# Mutating a minibinder against a Kribbella resolvase-like protein

The target, a resolvase-like protein from Kribbella: MHVPATPALGFVSMSFVRNTGELLAIRRQLKAFATEHRLQITKVYVEEPGPPSAAFDLLESLLESDGQPLVVPTLHHLAAIGHPLKIRDHLRRCTHEVLIATMPAERTC

The starting 69-residue minibinder: MKRFSRAYMRFVYRSIRRLFRKIRAALQRARRAGSARGIRRAEAMLLALIAFVEFNGAKDTSELRRALQ

Backbone model:
């Protein structure tokens, strides 16, 4: 059975990433999560320290990409945009589920 | 708001205005189409933008909030 991958976006805040090696590991983590959940991450937005830049690009892409999920390494990365739980709730109302690409003891539910 | 260069502050301000205009246009399109789903979506994105600008220290979001009415 073949199920086409659903387009998705990724977001990473460098405030929670210590070096290039960790960023590469995070990118692999996002890709592995996406593959497991039949998602195709079309772009990962990476927010550098300082004034927001990638966050605006992300919000604009979400506006133009109805229904696409947002994949993050943990909810803490949303702190680049605002209070993480509040931002997640707003995005859910925008039709954008926020998916966490962590390795919890149980993947679902 | 955190200390940023004058160039960064101009970029942030222009980015807010640009995104707001796009959201408002999307809201207007959804209202013209009678799309309840599109309206809810545009309003939720506007609320996300409001939360984002308040997080970054904006003191007055009344213009953005008026678009929700």
């Amino acid at each position: 059975m073949h199920v086409p991958a659903t387009p998705a976006l990724g977001f990473v805040s460098m405030s929670f990433v210590r070096n290039t090696g960790e960023l590469l590991a995070i990118r692999r983590q996002l890709k592995a999560f996406a593959t497991e959940h039949r998602l195709q991450i079309t772009k990962v937005y990476v927010e550098e320290p300082g004034p927001p830049s990638a966050a605006f690009d992300l919000l604009e892409s979400l506006l133009e990409s109805d229904g696409q999920p947002l994949v993050v390494p943990t909810l803490h990365h949303l702190a680049a945009i605002g209070h993480p739980l509040k931002i997640r709730d707003h995005l859910r109302r925008c039709t954008h589920e926020v998916l966490i690409a962590t390795m919890p003891a149980e993947r679902t539910c | 708001m955190k200390r940023f260069s004058r160039a960064y502050m101009r970029f942030v301000y222009r980015s807010i205005r640009r995104l707001f205009r796009k959201i408002r246009a999307a809201l207007q399109r959804a209202r013209r189409a009678g799309s309840a789903r599109g309206i809810r979506r545009a309003e939720a994105m506007l609320l996300a933008l409001i939360a984002f600008v308040e997080f970054n220290g904006a003191k007055d979001t009344s213009e953005l909030r008026r678009a929700l009415q």

The target site has a hydrophobic middle built from F56, L59, L62 and L63. Acidic E60, E64 and D66 line one edge, while P51–S53, A79–G82 and H90–H96 provide further surface. The binder covers this site with two helices.

All structures and changes in binding here are a computational model's predictions, not measurements. Each round mutates the baseline, meaning the best design so far.

## Round 1: R41→F

Binder R41, on helix 2, forms a salt bridge with target D66 and hydrogen-bonds to T95, H96 and the backbone of L62, L63 and C94. Phenylalanine greatly underperforms the baseline in silico. The model cannot place this variant reliably, probably because an aromatic ring supplies neither arginine's charge nor its hydrogen-bond donors.

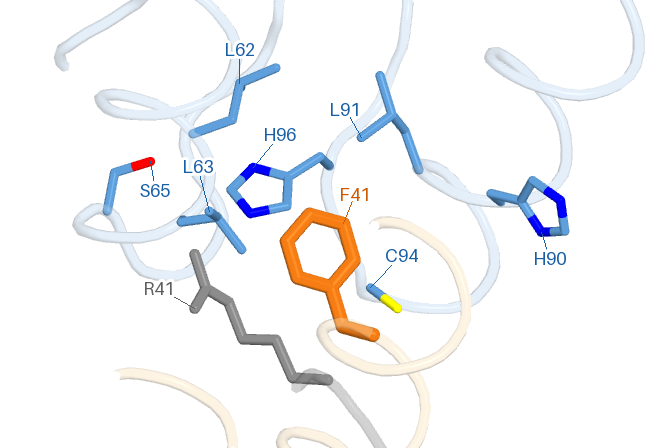
Binder R41→F, with the old side chain in gray, the new one in orange, and target residues including L62, L63, C94 and H96 in blue. Each close-up shows one of several predicted models, with close polar atoms joined by dashes; the text goes by what most predictions agree on, which may be fewer bonds.

## Round 2: R41→E

This mutation reverses the charge of the same arginine beside target D66. The variant underperforms in silico, so R41 stays. Glutamate merely rests against target T95, and binder R37 also loses its salt bridge to D66. An acid cannot donate hydrogen bonds to backbone carbonyls, and it likely repels the aspartate.

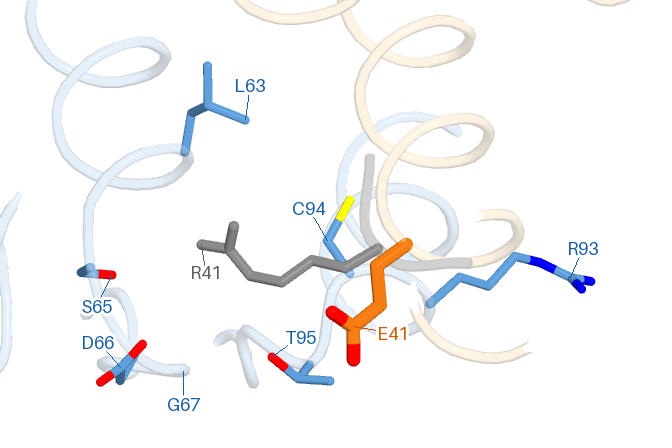
Binder R41→E near target L63, D66, C94 and T95.

## Round 3: F4→E and F52→W

Binder loop residue F4 touches target P51, while F52, on helix 2, sits among target P52, A55, F56, L59 and I81. In silico, the pair underperforms and is dropped. E4 finds no lasting partner. W52 hydrogen-bonds to the target's A80 backbone but gives up A55 and L59. Tryptophan may be too bulky, though either mutation could be responsible.

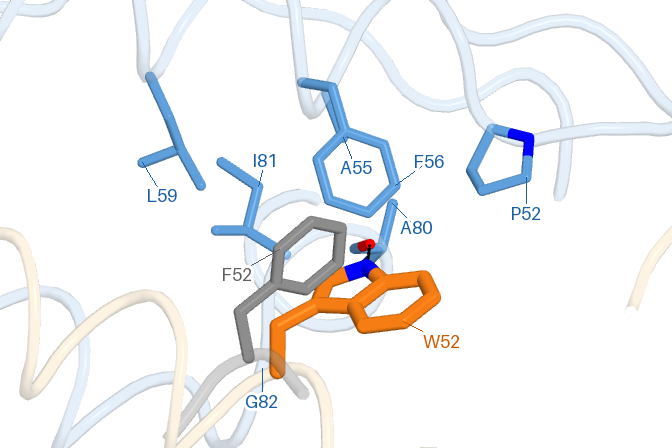
Binder F52→W among target P52, F56, A80 and I81.

## Round 4: I23→R

On helix 1, binder I23 lies against target L63. Arginine here underperforms by a wide margin in silico and is discarded. No dependable bound structure emerges. A plausible cause is the cost of pressing a long, charged side chain onto a hydrophobic surface.

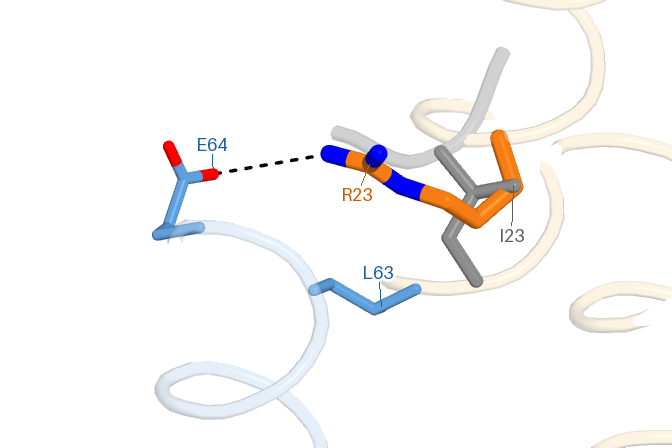
Binder I23→R beside target L63 and E64.

## Round 5: F52→L

Leucine replaces the binder ring that lies among target P52, A55, F56, L59 and I81. It outperforms the baseline in silico and is carried forward. L52 retains target A55, F56 and I81, and binder L49 now reaches F56 too. A smaller hydrophobic side chain may let helix 2 settle more comfortably.

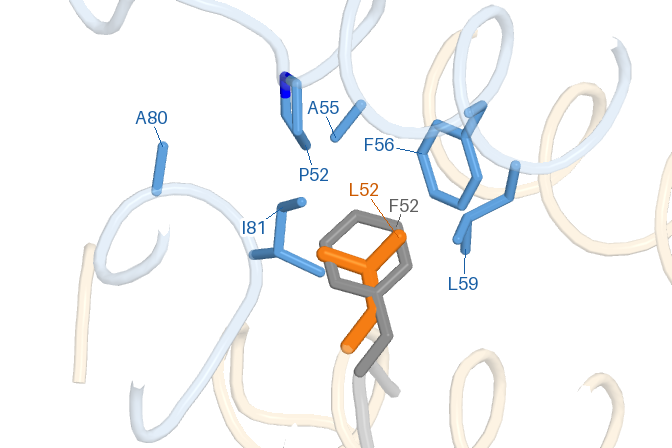
Binder F52→L among target A55, F56, L59 and I81.

## Round 6: K22→Y

Binder K22, on helix 1, forms salt bridges with target E60 and E64. With tyrosine, the design underperforms badly in silico, and lysine stays. Y22 leans on target E60 and L63. Binder R41 gains a hydrogen bond to the target's S65 backbone but stops packing against D66, and binder F55 leaves target A79. Lost charge pairing is a likely cost in this baseline.

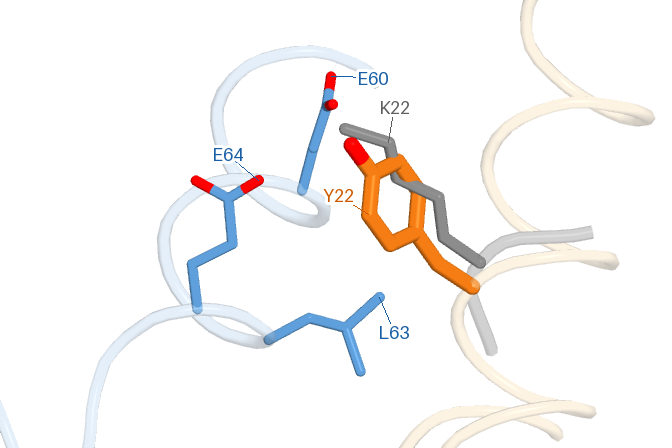
Binder K22→Y beside target E60, L63 and E64.

## Round 7: A44→N

The small binder residue A44, on helix 2, touches target R93 and C94. Asparagine outperforms it in silico and joins the baseline. N44 keeps those neighbours and adds both packing and a hydrogen bond with target H90. A short amide seems well suited to this polar rim, reaching a partner that alanine cannot.

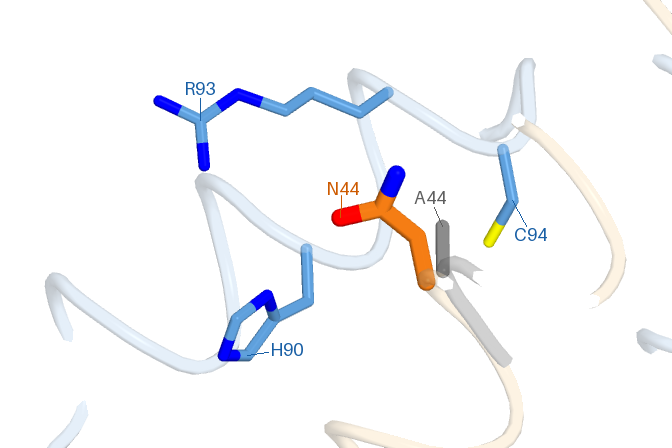
Binder A44→N with target H90, R93 and C94.

## Round 8: R3→H

Binder R3 lies in the N-terminal loop and has no persistent contact with the target. Histidine performs about level with the baseline in silico and is not kept. It finds no partner either, which probably explains the indifference.

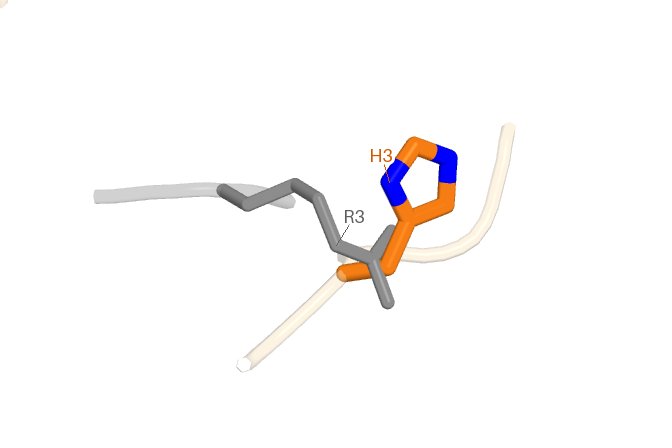
Binder R3→H, with the old binder overlaid on the new pose and no target residue near enough to draw.

## Round 9: K2→L

Next door, binder K2 also lacks a regular partner on the target. Leucine makes little difference in silico, so the baseline stands. L2 remains out of steady contact, suggesting that this end of the loop contributes little whether charged or hydrophobic.

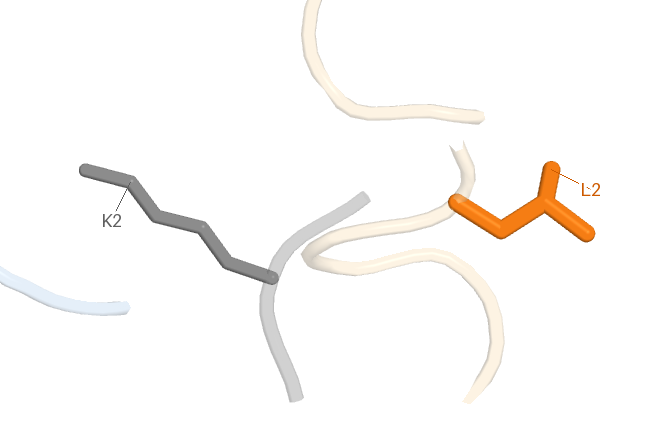
Binder K2→L, with the old binder superimposed on the new pose and the target too distant to show.

## Round 10: K22→S

Serine replaces the binder lysine that pairs with target E60 and E64. The result underperforms in silico and is set aside. S22 hydrogen-bonds to E60, but the salt bridges disappear. Binder Y8 and A26 pick up target G50 and L63 respectively, while binder N44 loses its hydrogen bond to H90 and binder F55 leaves A80. Here, a short neutral side chain apparently cannot stand in for lysine.

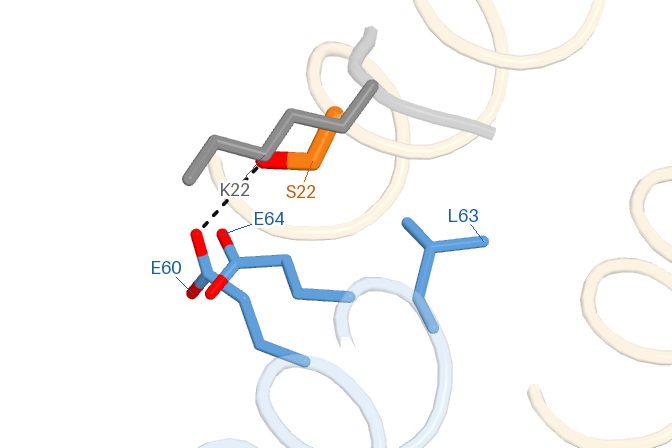
Binder K22→S near target E60, L63 and E64.

## Round 11: Y8→H and F55→L

Binder Y8, on helix 1, touches target P51, and binder F55, on helix 2, covers target A79–G82. Together the mutations outperform the baseline in silico, and both are kept. H8 still meets P51, L55 rests on A80 and I81, and the backbone of binder L52 gains a hydrogen bond to that of target I81. The smaller leucine may let the backbones approach, but neither mutation is tested alone, so the credit cannot be assigned.

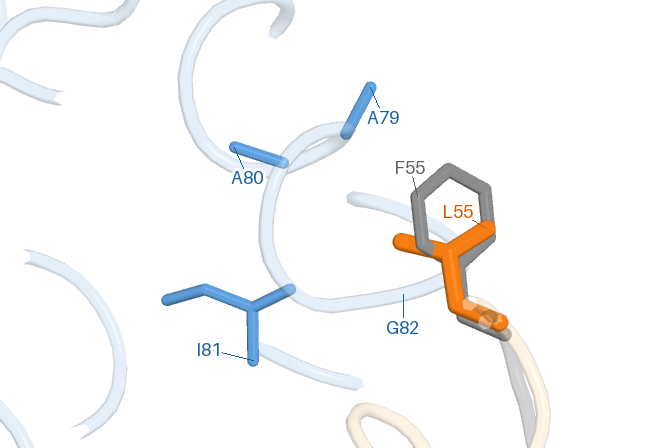
Binder F55→L against target A79, A80, I81 and G82.

## Round 12: L55→K

The new binder L55 contacts target A80 and I81. In silico, lysine roughly matches it, and leucine stays. K55 preserves those contacts and hydrogen-bonds to the target's A79 backbone, while binder F11 picks up target S53. Lysine's hydrocarbon stem can probably do leucine's packing while its charged tip remains near water.

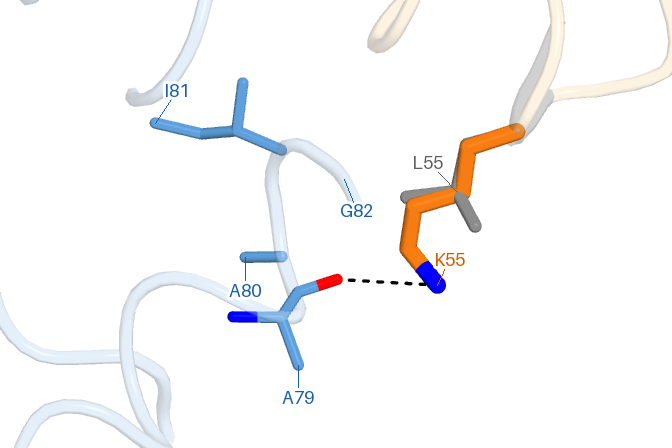
Binder L55→K beside target A79, A80 and I81.

## Round 13: K22→Y and A51→G

Binder K22 pairs with target E60 and E64, while A51, on helix 2, only grazes target I81, G82 and I87. The combination underperforms sharply in silico and is dropped. Y22 lies on target L63 without salt bridges, G51 skims I81 and G82, and binder F11 gains target S53. Lost charge pairing and glycine's tendency to loosen helices could each contribute.

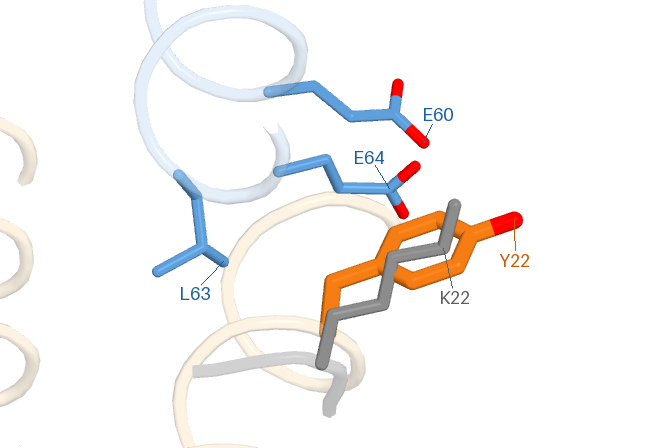
Binder K22→Y with target E60, L63 and E64.

## Round 14: I16→M

Binder I16, on helix 1, presses against target F56. The methionine variant outperforms in silico and becomes the baseline. M16 itself only brushes F56. Binder F11 gains target P51, P52 and S53, while binder F4 leaves G50 and P51, and binder H8 leaves P51. The benefit may come from helix 1 reseating, since methionine's own contacts do not explain it.

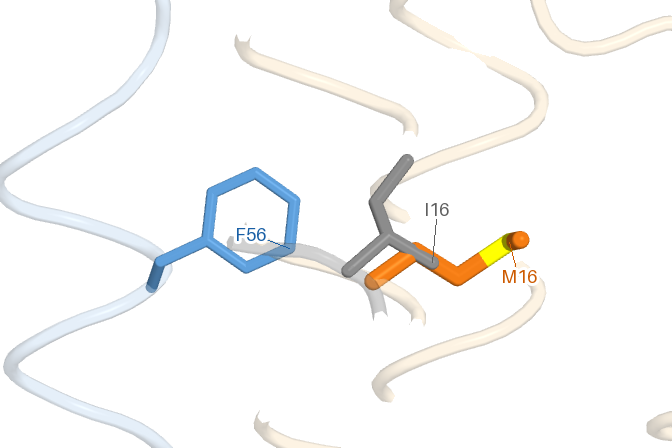
Binder I16→M next to target F56.

## Round 15: K22→F and M45→S

Binder K22 bridges to target E60 and E64, and M45, on helix 2, nestles among target L59, L62, L63 and C94. Changing both underperforms severely in silico, so neither mutation is kept. The model yields no trustworthy arrangement of the complex. Removing charge pairing and central hydrophobic packing together is probably too much, though their shares cannot be separated.

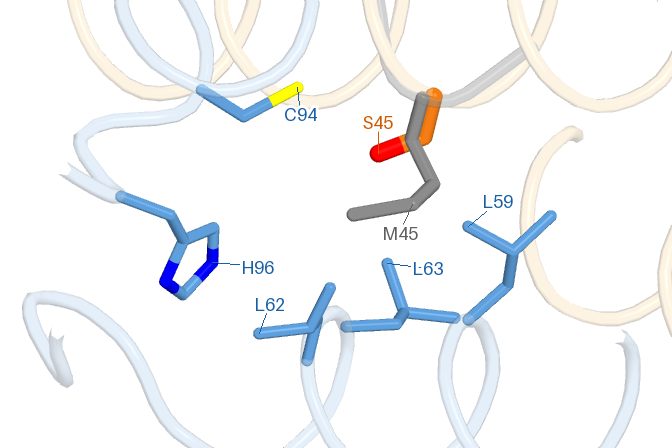
Binder M45→S, with the variant overlaid on the earlier design's pose, near target L59, L62, L63 and C94.

## Round 16: K22→Y

Tyrosine again replaces the binder lysine facing target E60 and E64, now in a baseline carrying M16. This time the variant is about even in silico, and K22 is retained. Y22 makes only glancing contact with target E60 and L63, while binder R41 and A48 lose their packing on target L63 and L59 respectively. These contacts do not explain the contrast with round 6, but the salt bridges' value appears to depend on the rest of the binder.

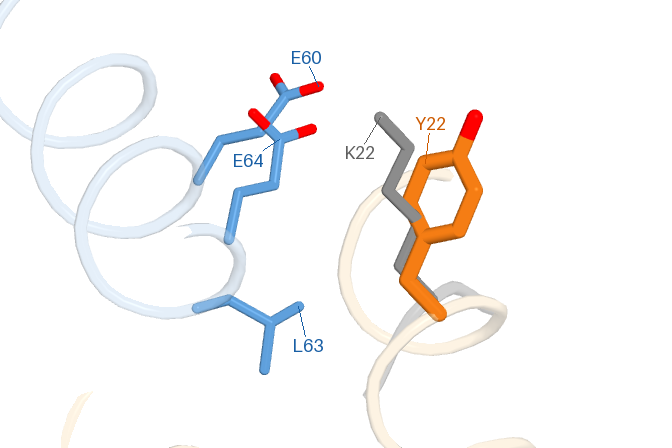
Binder K22→Y alongside target E60, L63 and E64.

## The best design

The best design overall: MKRFSRAHMRFVYRSMRRLFRKIRAALQRARRAGSARGIRRAENMLLALIALVELNGAKDTSELRRALQ

It carries Y8→H, I16→M, A44→N, F52→L and F55→L. It far outperforms the start in silico, and its interface is predicted with confidence.

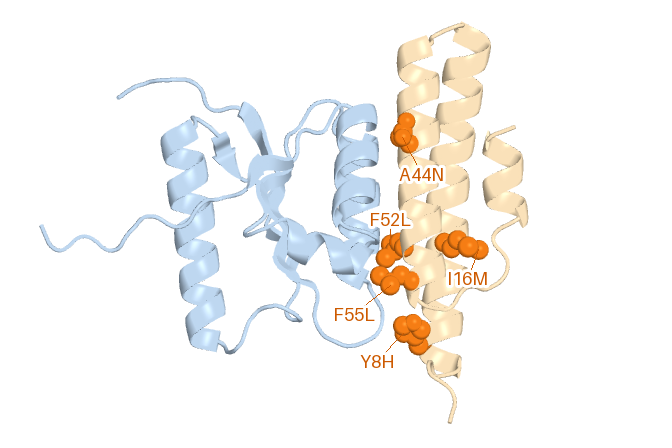
The whole final complex, with the target pale blue, the binder pale orange, and side chains that differ from the start as orange spheres.

## What this target wants from a binder

The predictions favor a hydrophobic centre. Binder L19, I23, M45 and A48 cover the target's L59, L62 and L63 patch, while binder F11, L49, L52 and V53 gather around target F56. More bulk need not help: leucine is preferred to phenylalanine at binder position 52. Methionine is preferred to isoleucine at 16, and either leucine or lysine serves at 55.

Around the rim, the predictions favor matched polar groups. Binder R41 hydrogen-bonds to the target backbone, R37 pairs with target D66, and N44 hydrogen-bonds to target H90. Lysine is the most dependable choice at binder position 22, opposite target E60 and E64, although the final baseline tolerates tyrosine.

For predicted binding, the binder changes to avoid are an aromatic or acid at 41, arginine at 23 and serine at 22. Serine at 45, glycine at 51, tryptophan at 52, glutamate at 4 and phenylalanine at 22 are suspect, but appear only in paired mutations. The changes tried at binder positions 2 and 3 matter little.